A phenylalanine on a helix near the start of the target's chain offers a binder a broad, greasy ring to build around. Two leucines sit beside it, and the site continues across a polar loop to a second helix with a phenylalanine of its own. The target is a bacterial GIY-YIG nuclease family protein, and its partner here is a 66-residue minibinder with three helices.

Target sequence: MDMNKRRKLLAEFQQIKTYMGVAQIKNNINGKIYIDSYPNLKNKWFTLRMQLDQGRFANAELQKDWKEFGADAFTYEVLEQKEADKITDMRWEQKQILKPWLKKLQPYGDKGYNKPPRDENPQIK

Starting binder: SNFIPEELYEKAFYKFMDEYEELYEEYGSAFIANEILYNKIMEYFDSPEAGDYFIGNLFVALDKSQ

Modelled complex:
């Protein structure tokens, strides 16, 4: 690649607008879904597939079904996104954007791969 | 805020654009080059979040170079 093309690509790379948001992976064989929020949705399906293909995905139940049913059984969909540039606390924003989707979709048990939230009220002895 | 300092971001861009060109020439396949490049990028950054963030934007740039 010549130096002029290289410099042009760097300029475009530095100007890429990023979007954070919530995405869904669905197993079309059993109907189970997995949702999470991410700070950069660009090419996120590629990086998720790489993790799943390599056996390195953090969710063990989804990783198991990925191996059993194969990648072609699954689809990916962005549920919600917003520009990342105005966000000062990304981890907090990721939690906030995800909460309503978890409540709406309830991706737990036989409906999905997400682990239920821990009880925020401590157990009474 | 950006997960990666600006100087590191630019340095990584040039590094992995060069490595992509070498991998593509060696294997003749963007798919193979991208898979190898992904693993190299994830090892290069101190956190998975930084690596994932960078990969997302780099592959936009790589698609435009085609």
């Amino acid at each position: 690649m010549d130096m002029n093309k290289r410099r042009k690509l760097l300029a475009e790379f530095q100007q890429i607008k990023t979007y954070m948001g919530v995405a869904q992976i669905k197993n079309n064989i059993n109907g189970k879904i997995y949702i999470d929020s991410y700070p950069n949705l660009k090419n996120k399906w590629f990086t998720l597939r790489m993790q799943l293909d390599q056996g390195r995905f953090a969710n063990a139940e989804l990783q198991k079904d990925w191996k059993e049913f194969g990648a072609d059984a699954f689809t990916y969909e962005v549920l919600e996104q917003k520009e990342a540039d105005k966000i000062t606390d990304m981890r907090w924003e990721q939690k906030q954007i995800l909460k309503p989707w978890l409540k709406k979709l309830q991706p737990y048990g036989d409906k999905g791969y997400n682990k239920p939230p821990r009880d925020e009220n401590p157990q009474i002895k | 805020s950006n997960f990666i300092p600006e100087e590191l971001y630019e340095k990584a861009f040039y590094k992995f654009m060069d490595e992509y060109e070498e991998l593509y020439e060696e294997y003749g396949s963007a798919f193979i080059a991208n898979e190898i490049l992904y693993n190299k990028i994830m090892e290069y950054f101190d956190s998975p979040e930084a690596g994932d963030y960078f990969i997302g934007n780099l592959f936009v740039a790589l698609d435009k170079s085609q």

The structures and the effect of every substitution are computed, not measured. Each mutant is made from the working design, the best sequence so far, and compared with it. Substitutions always refer to the binder.

Up, down or flat: where does binding go after Y9F?

Prediction: Down. In helix 1, binder Y9 rests against target F13. Phenylalanine keeps the ring and drops only the hydroxyl, yet the mutant has no reliable modelled position on the target. The ring contact alone doesn't explain why, and Y9 stays.

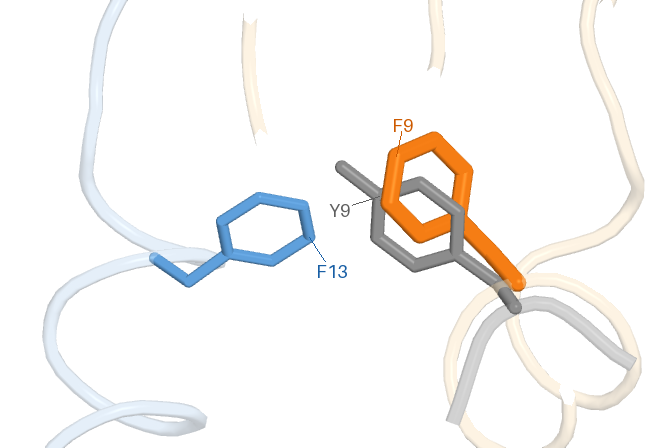
Y9F beside target F13, with the old side chain in gray, the new one in orange and the target in blue. Here and below, any dashes link polar atoms that lie close in one sampled model; the description keeps to bonds found in a majority of the models.

Gain, loss or no change from M17L?

Prediction: Gain. The methionine in helix 1 touches target M1, while leucine reaches both M1 and R6. Leucine is branched and less flexible, so it may settle against this end of the target at a lower cost. M17L joins the working design.

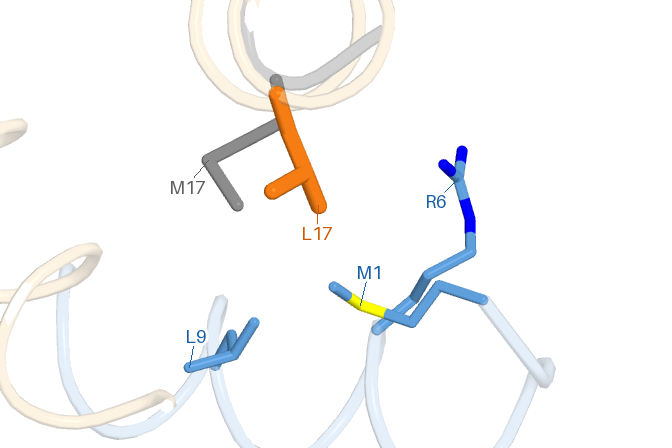
M17L with target M1, R6 and L9.

Where does L17Y stand relative to the working design?

Prediction: Level with it. Tyrosine trades target M1 and R6 for L9. Elsewhere, binder D52 gains a hydrogen bond to target Q51, while binder E21 leaves target M1 and binder S65 loses a backbone hydrogen bond to target K5. The exchanges seem to balance, and leucine is kept.

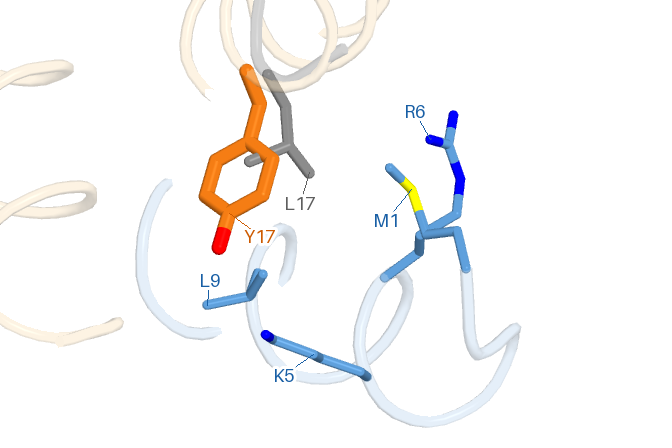
L17Y with target M1, K5, R6 and L9.

True or false: with Y9M/F13W, predicted binding matches the working design.

Prediction: False; it is far weaker. Binder Y9 and F13 both meet target F13, and binder F13 also lies against target L9 and L10. With one ring removed and the other enlarged, no convincing complex forms. Either substitution could be responsible, and neither is kept.

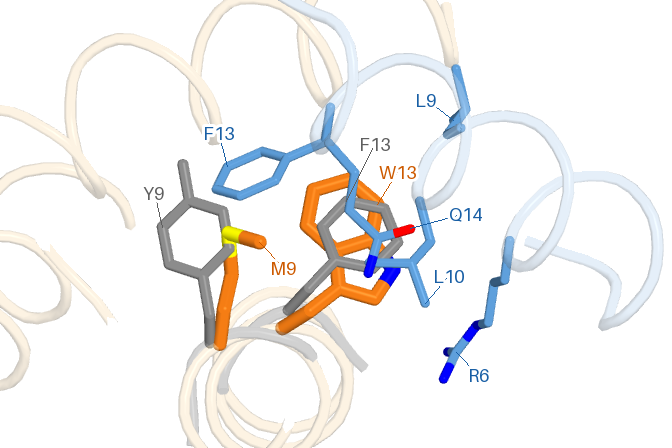
Y9M/F13W with target R6, L9, L10, F13 and Q14.

Does the Y38F mutant hold onto the target as well as the working design?

Prediction: No, it holds on less well. From helix 2, binder Y38 covers target F46, T47 and M50. Phenylalanine keeps the last two but exchanges F46 for Q54, and binder N34 also loses touch with target F46. The hydroxyl may help position the ring, and tyrosine remains.

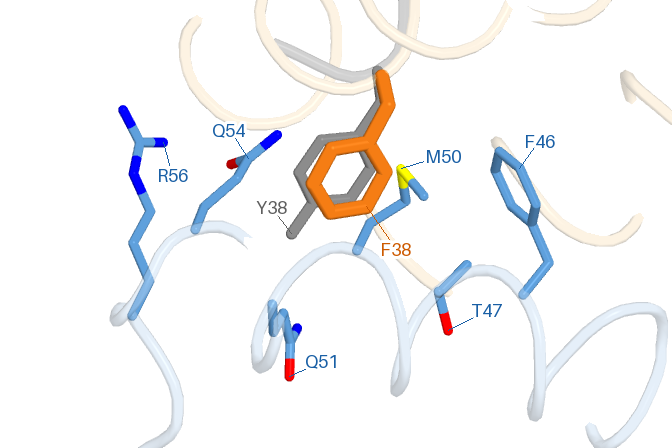
Y38F with target F46, T47, M50, Q51, Q54 and R56.

Is F13M/D18E expected to enhance or reduce affinity?

Prediction: Reduce it, by a lot. Binder F13 sits among target L9, L10 and F13, and binder D18, further along helix 1, forms a salt bridge with target R6. The mutant replaces the ring with a flexible chain and lengthens the acid, and its placement becomes uncertain. This pair alone can't separate the two effects.

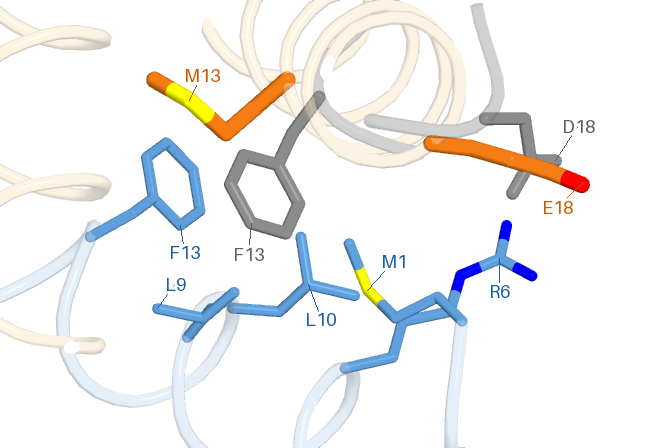
F13M/D18E with target M1, R6, L9, L10 and F13.

Is binding up, down or flat after G56T?

Prediction: Sharply down. Binder G56, in helix 3, comes close enough to make a backbone hydrogen bond with target N43. Threonine puts a branched side chain where there was none and leaves no dependable docking. It probably crowds that close approach.

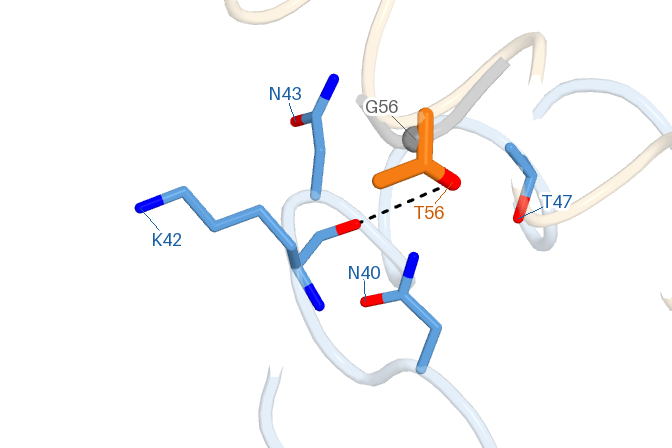
G56T with target N40, K42, N43 and T47.

Does E49D bring a gain, a loss or no change?

Prediction: Loss. In the working design, E49 of helix 3 forms a salt bridge with target R91. Aspartate has the same charge but is one carbon shorter, so it may not reach. That is tentative, because the mutant's complex is too uncertain to inspect.

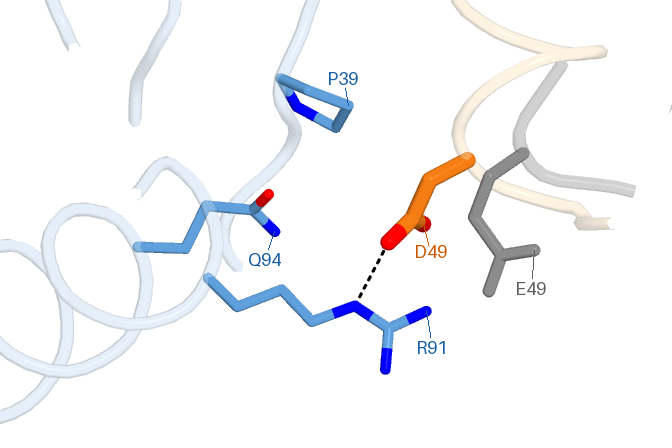
E49D with target P39, R91 and Q94.

Where does F13M alone stand against the working design?

Prediction: Far behind. Without the ring that meets target L9, L10 and F13, the binder finds no settled position. Methionine is hydrophobic too, so shape probably matters here. This substitution is enough to account for the F13M/D18E result, which leaves the effect of D18E unknown.

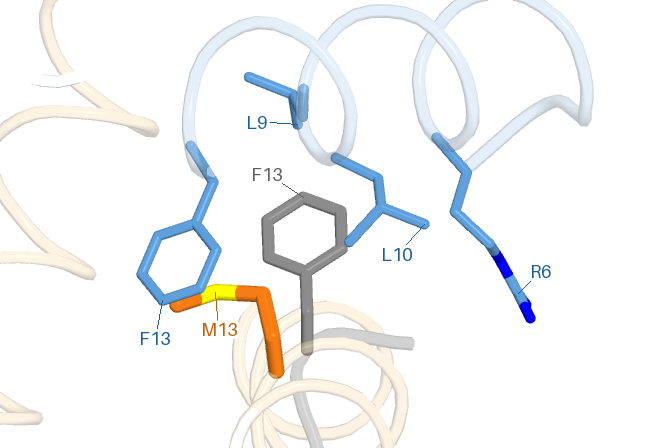
F13M with target R6, L9, L10 and F13.

True or false: with Y14E, predicted binding matches the working design.

Prediction: True; it binds about as well. Binder Y14, in helix 1, leans on target R6 and L10, which glutamate only grazes. Meanwhile binder E10 gives up target L10 for a hydrogen bond to target Q14. This ring looks far more dispensable than its neighbor, though with nothing gained, Y14 stays.

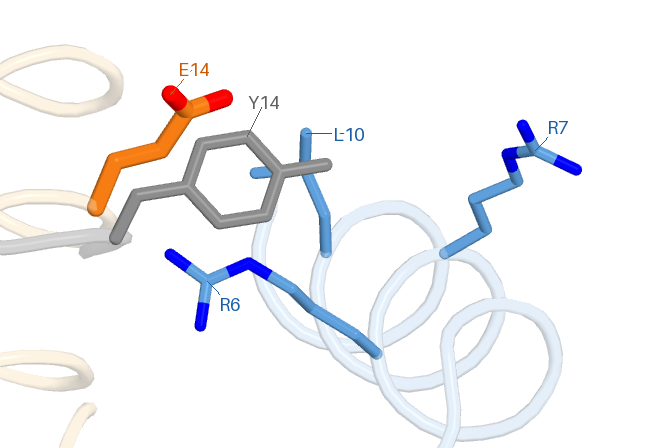
Y14E with target R6, R7 and L10.

Does D18E/Y38W keep its hold on the target?

Prediction: No, it holds on much less well. The original residues supply the salt bridge to target R6 and the packing across target F46, T47 and M50. With both enlarged, no trustworthy arrangement emerges. Tryptophan may be too bulky or glutamate too long, but neither is tested alone.

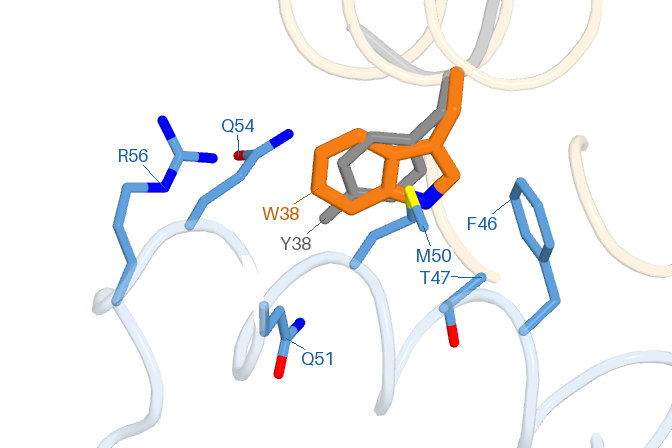
Y38W, with the mutant laid onto the earlier design's pose, beside target F46, T47, M50, Q51, Q54 and R56.

Should we expect N57A to enhance affinity or reduce it?

Prediction: Reduce it greatly. Binder N57, in helix 3, does two jobs, nestling against target F13 and I16 while hydrogen bonding to target N40. Alanine's methyl group can't make that bond and fills less space, which may be why the mutant can't be placed with confidence.

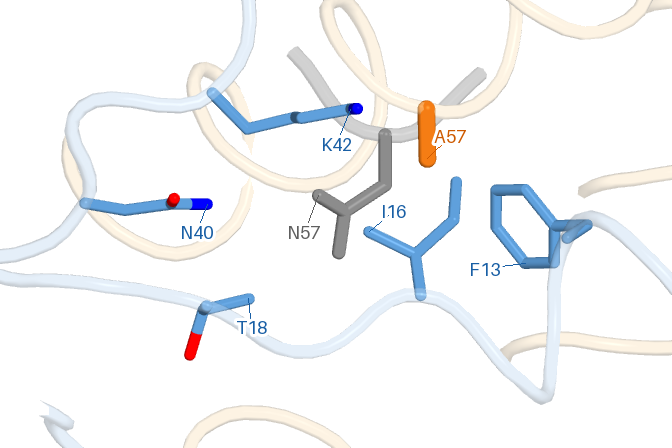
N57A with target F13, I16, T18, N40 and K42.

Up, down or flat: what does L58F do to binding?

Prediction: Flat. Leucine at this helix 3 position only brushes target F13, and phenylalanine does no more. Binder Y53 also loses its packing against target T18. Extra hydrophobic bulk seems to buy little where the side chain hardly meets the target, and L58 is retained.

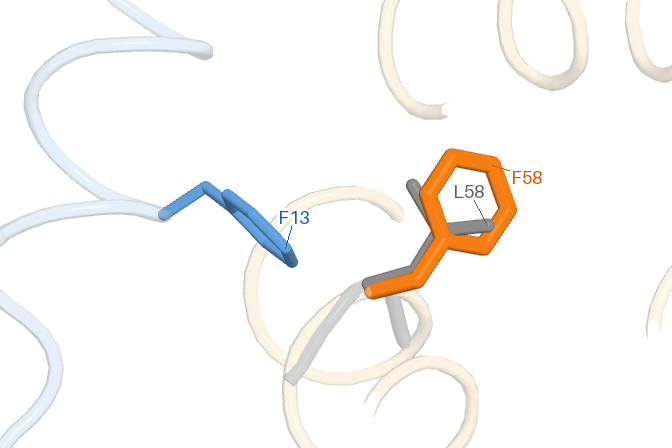
L58F beside target F13.

Gain, loss or no change from Y53E/N57L?

Prediction: Loss. In helix 3, binder Y53 lies against target T18 and N40, with a hydrogen bond to the first and a backbone hydrogen bond to the second. Glutamate keeps only a faint touch on N40. Binder L57 preserves the packing with target F13 and I16 but loses the bond to N40. Both substitutions remove polar contacts, so either may contribute.

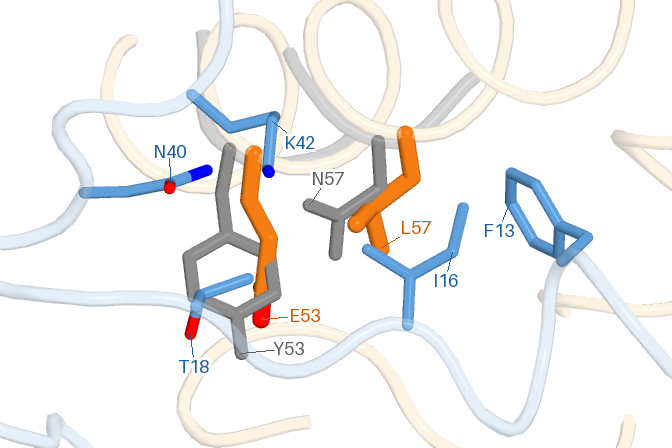
Y53E/N57L with target F13, I16, T18, N40 and K42.

How does Y53F/N57D compare with the working design?

Prediction: About level. Binder F53 has no hydroxyl for target T18, but it packs with target P39 and N40 and keeps the backbone bond. Binder D57 still touches target F13 and bonds to N40, and it adds a salt bridge to target K42.

Elsewhere, binder E21 bonds to the backbone of target M1, binder K64 replaces V60 against target I16, and binder F54 leaves target F13. Keeping a ring at 53 and a hydrogen-bond partner at 57 may be what separates this pair from the previous one. The working design is unchanged.

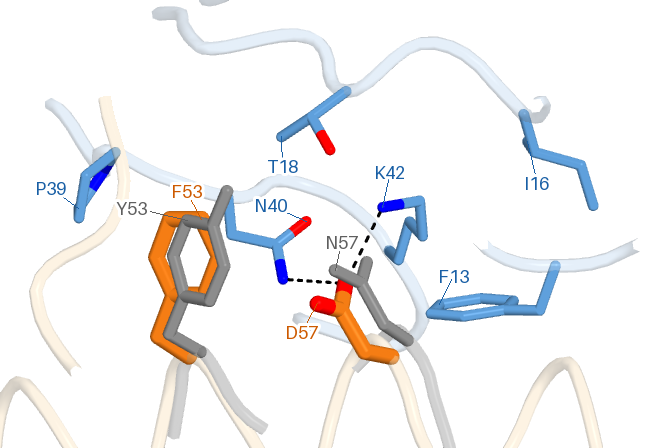
Y53F/N57D with target F13, I16, T18, P39, N40 and K42.

True or false: with F59V, predicted binding matches the working design.

Prediction: False; it binds less well. Binder F59 reaches from helix 3 to target N43 and F46, but valine reaches only N43. Binder I55 also loses target T47, and binder G56 loses its bond to target N43, although binder L58 gains target F13. The smaller side chain seems to unsettle this stretch of helix, and F59 stays.

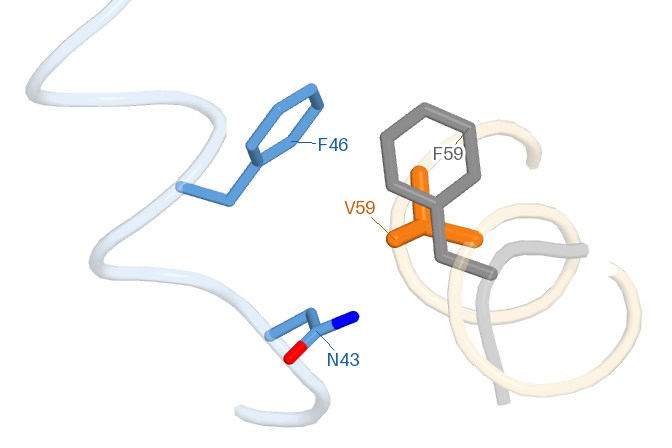
F59V with target N43 and F46.

Does the F13L mutant hold on as well as the working design?

Prediction: No, far less well. Leucine might seem a natural partner for target L9, L10 and F13, but it yields no credible complex. As with methionine, hydrophobic character alone appears unable to replace the broad, flat ring.

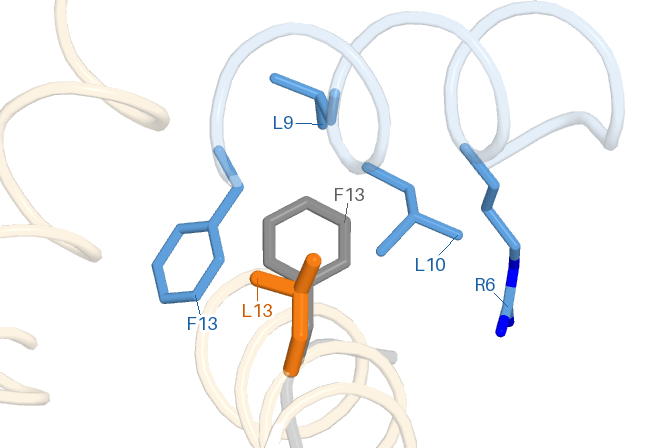
F13L with target R6, L9, L10 and F13.

Is N34K expected to enhance or reduce affinity?

Prediction: Enhance it, by a lot. Both asparagine and lysine at this helix 2 position touch target F46. Around that ring, binder F31 comes into contact and binder Y38 drops away. Lysine's long hydrocarbon stem and positive tip can each suit an aromatic face, which is a plausible reason, though the contacts don't explain the size of the gain. N34K enters the working design.

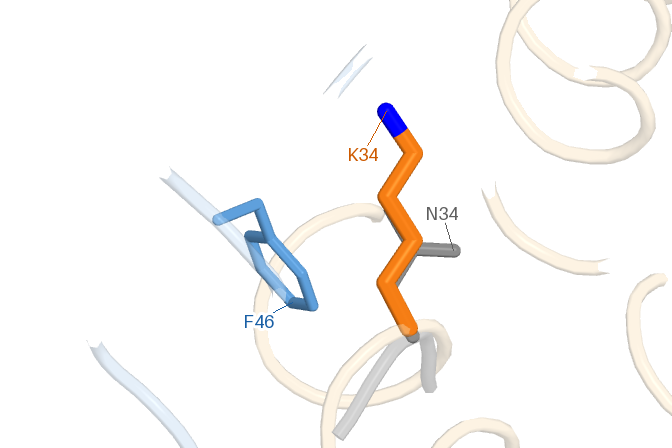
N34K beside target F46.

Up, down or flat: where does binding go after F31Q/S65L?

Prediction: Up. In helix 2, glutamine only skims target F46, where the phenylalanine had packed. At the end of helix 3, leucine trades serine's backbone hydrogen bond to target K5 for hydrophobic contact with target M1 and L9. Binder Y38 returns to target F46, binder D52 and A61 gain packing with target T47 and L9 respectively, and binder E49 loses its salt bridge to target R91.

Better coverage of the target's hydrophobic helix face is an appealing explanation, but neither substitution can be credited alone. Both are carried forward.

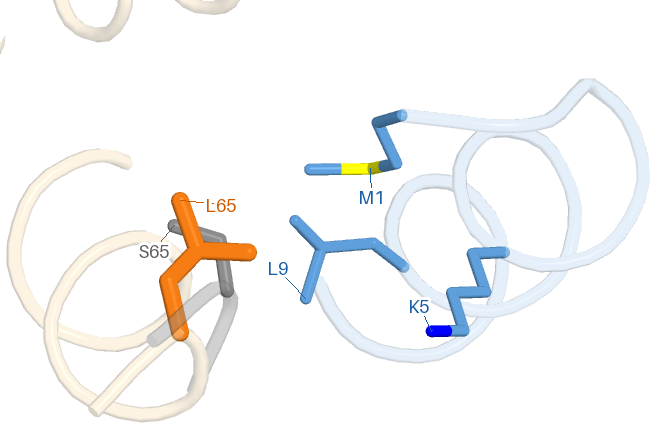
S65L with target M1, K5 and L9.

The best design overall is M17L/F31Q/N34K/S65L. It is predicted to bind far better than the starting binder, and its interface is modelled with confidence.

Final binder: SNFIPEELYEKAFYKFLDEYEELYEEYGSAQIAKEILYNKIMEYFDSPEAGDYFIGNLFVALDKLQ

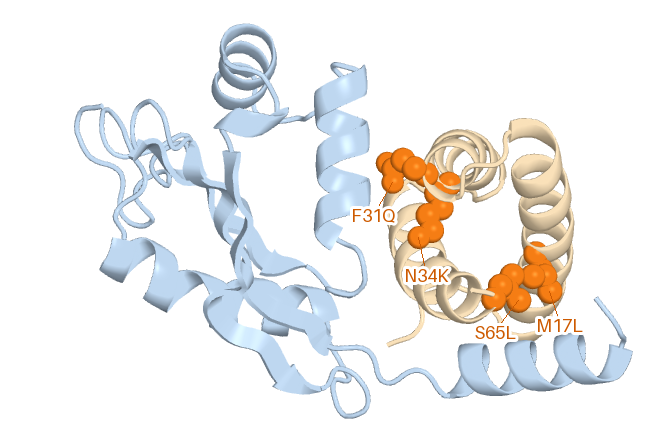
The whole final complex, with the target in pale blue, the binder in pale orange and the side chains that differ from the start as orange spheres.

So what does this target want from a binder? Against target L9, L10 and F13, the predictions favor phenylalanine at binder position 13, supported by tyrosine at 9. Toward target M1 and L9, they favor leucine at 17, where tyrosine does about as well, and leucine at 65, tested only together with Q31. Around target F46, they favor lysine at 34, tyrosine at 38 and phenylalanine at 59.

Along the target's polar loop, the favored binder has glycine at 56, an aromatic ring at 53, and a side chain at 57 that can hydrogen bond to target N40: asparagine, or aspartate when paired with F53. Salt bridges from binder D18, D52 and K64 to target R6, K44 and E12 complete the modelled interface, though their separate contributions are untested. Binder positions 14 and 58 each tolerate the substitution tried.

The predictions argue against replacing the ring at 13 with methionine or leucine, putting threonine at 56, cutting back 57 or 59, removing the hydroxyl at 9 or 38, and shortening the acid at 49. Several of those swaps look conservative on paper, which suggests that this target cares about a side chain's exact shape and reach as well as its chemical class.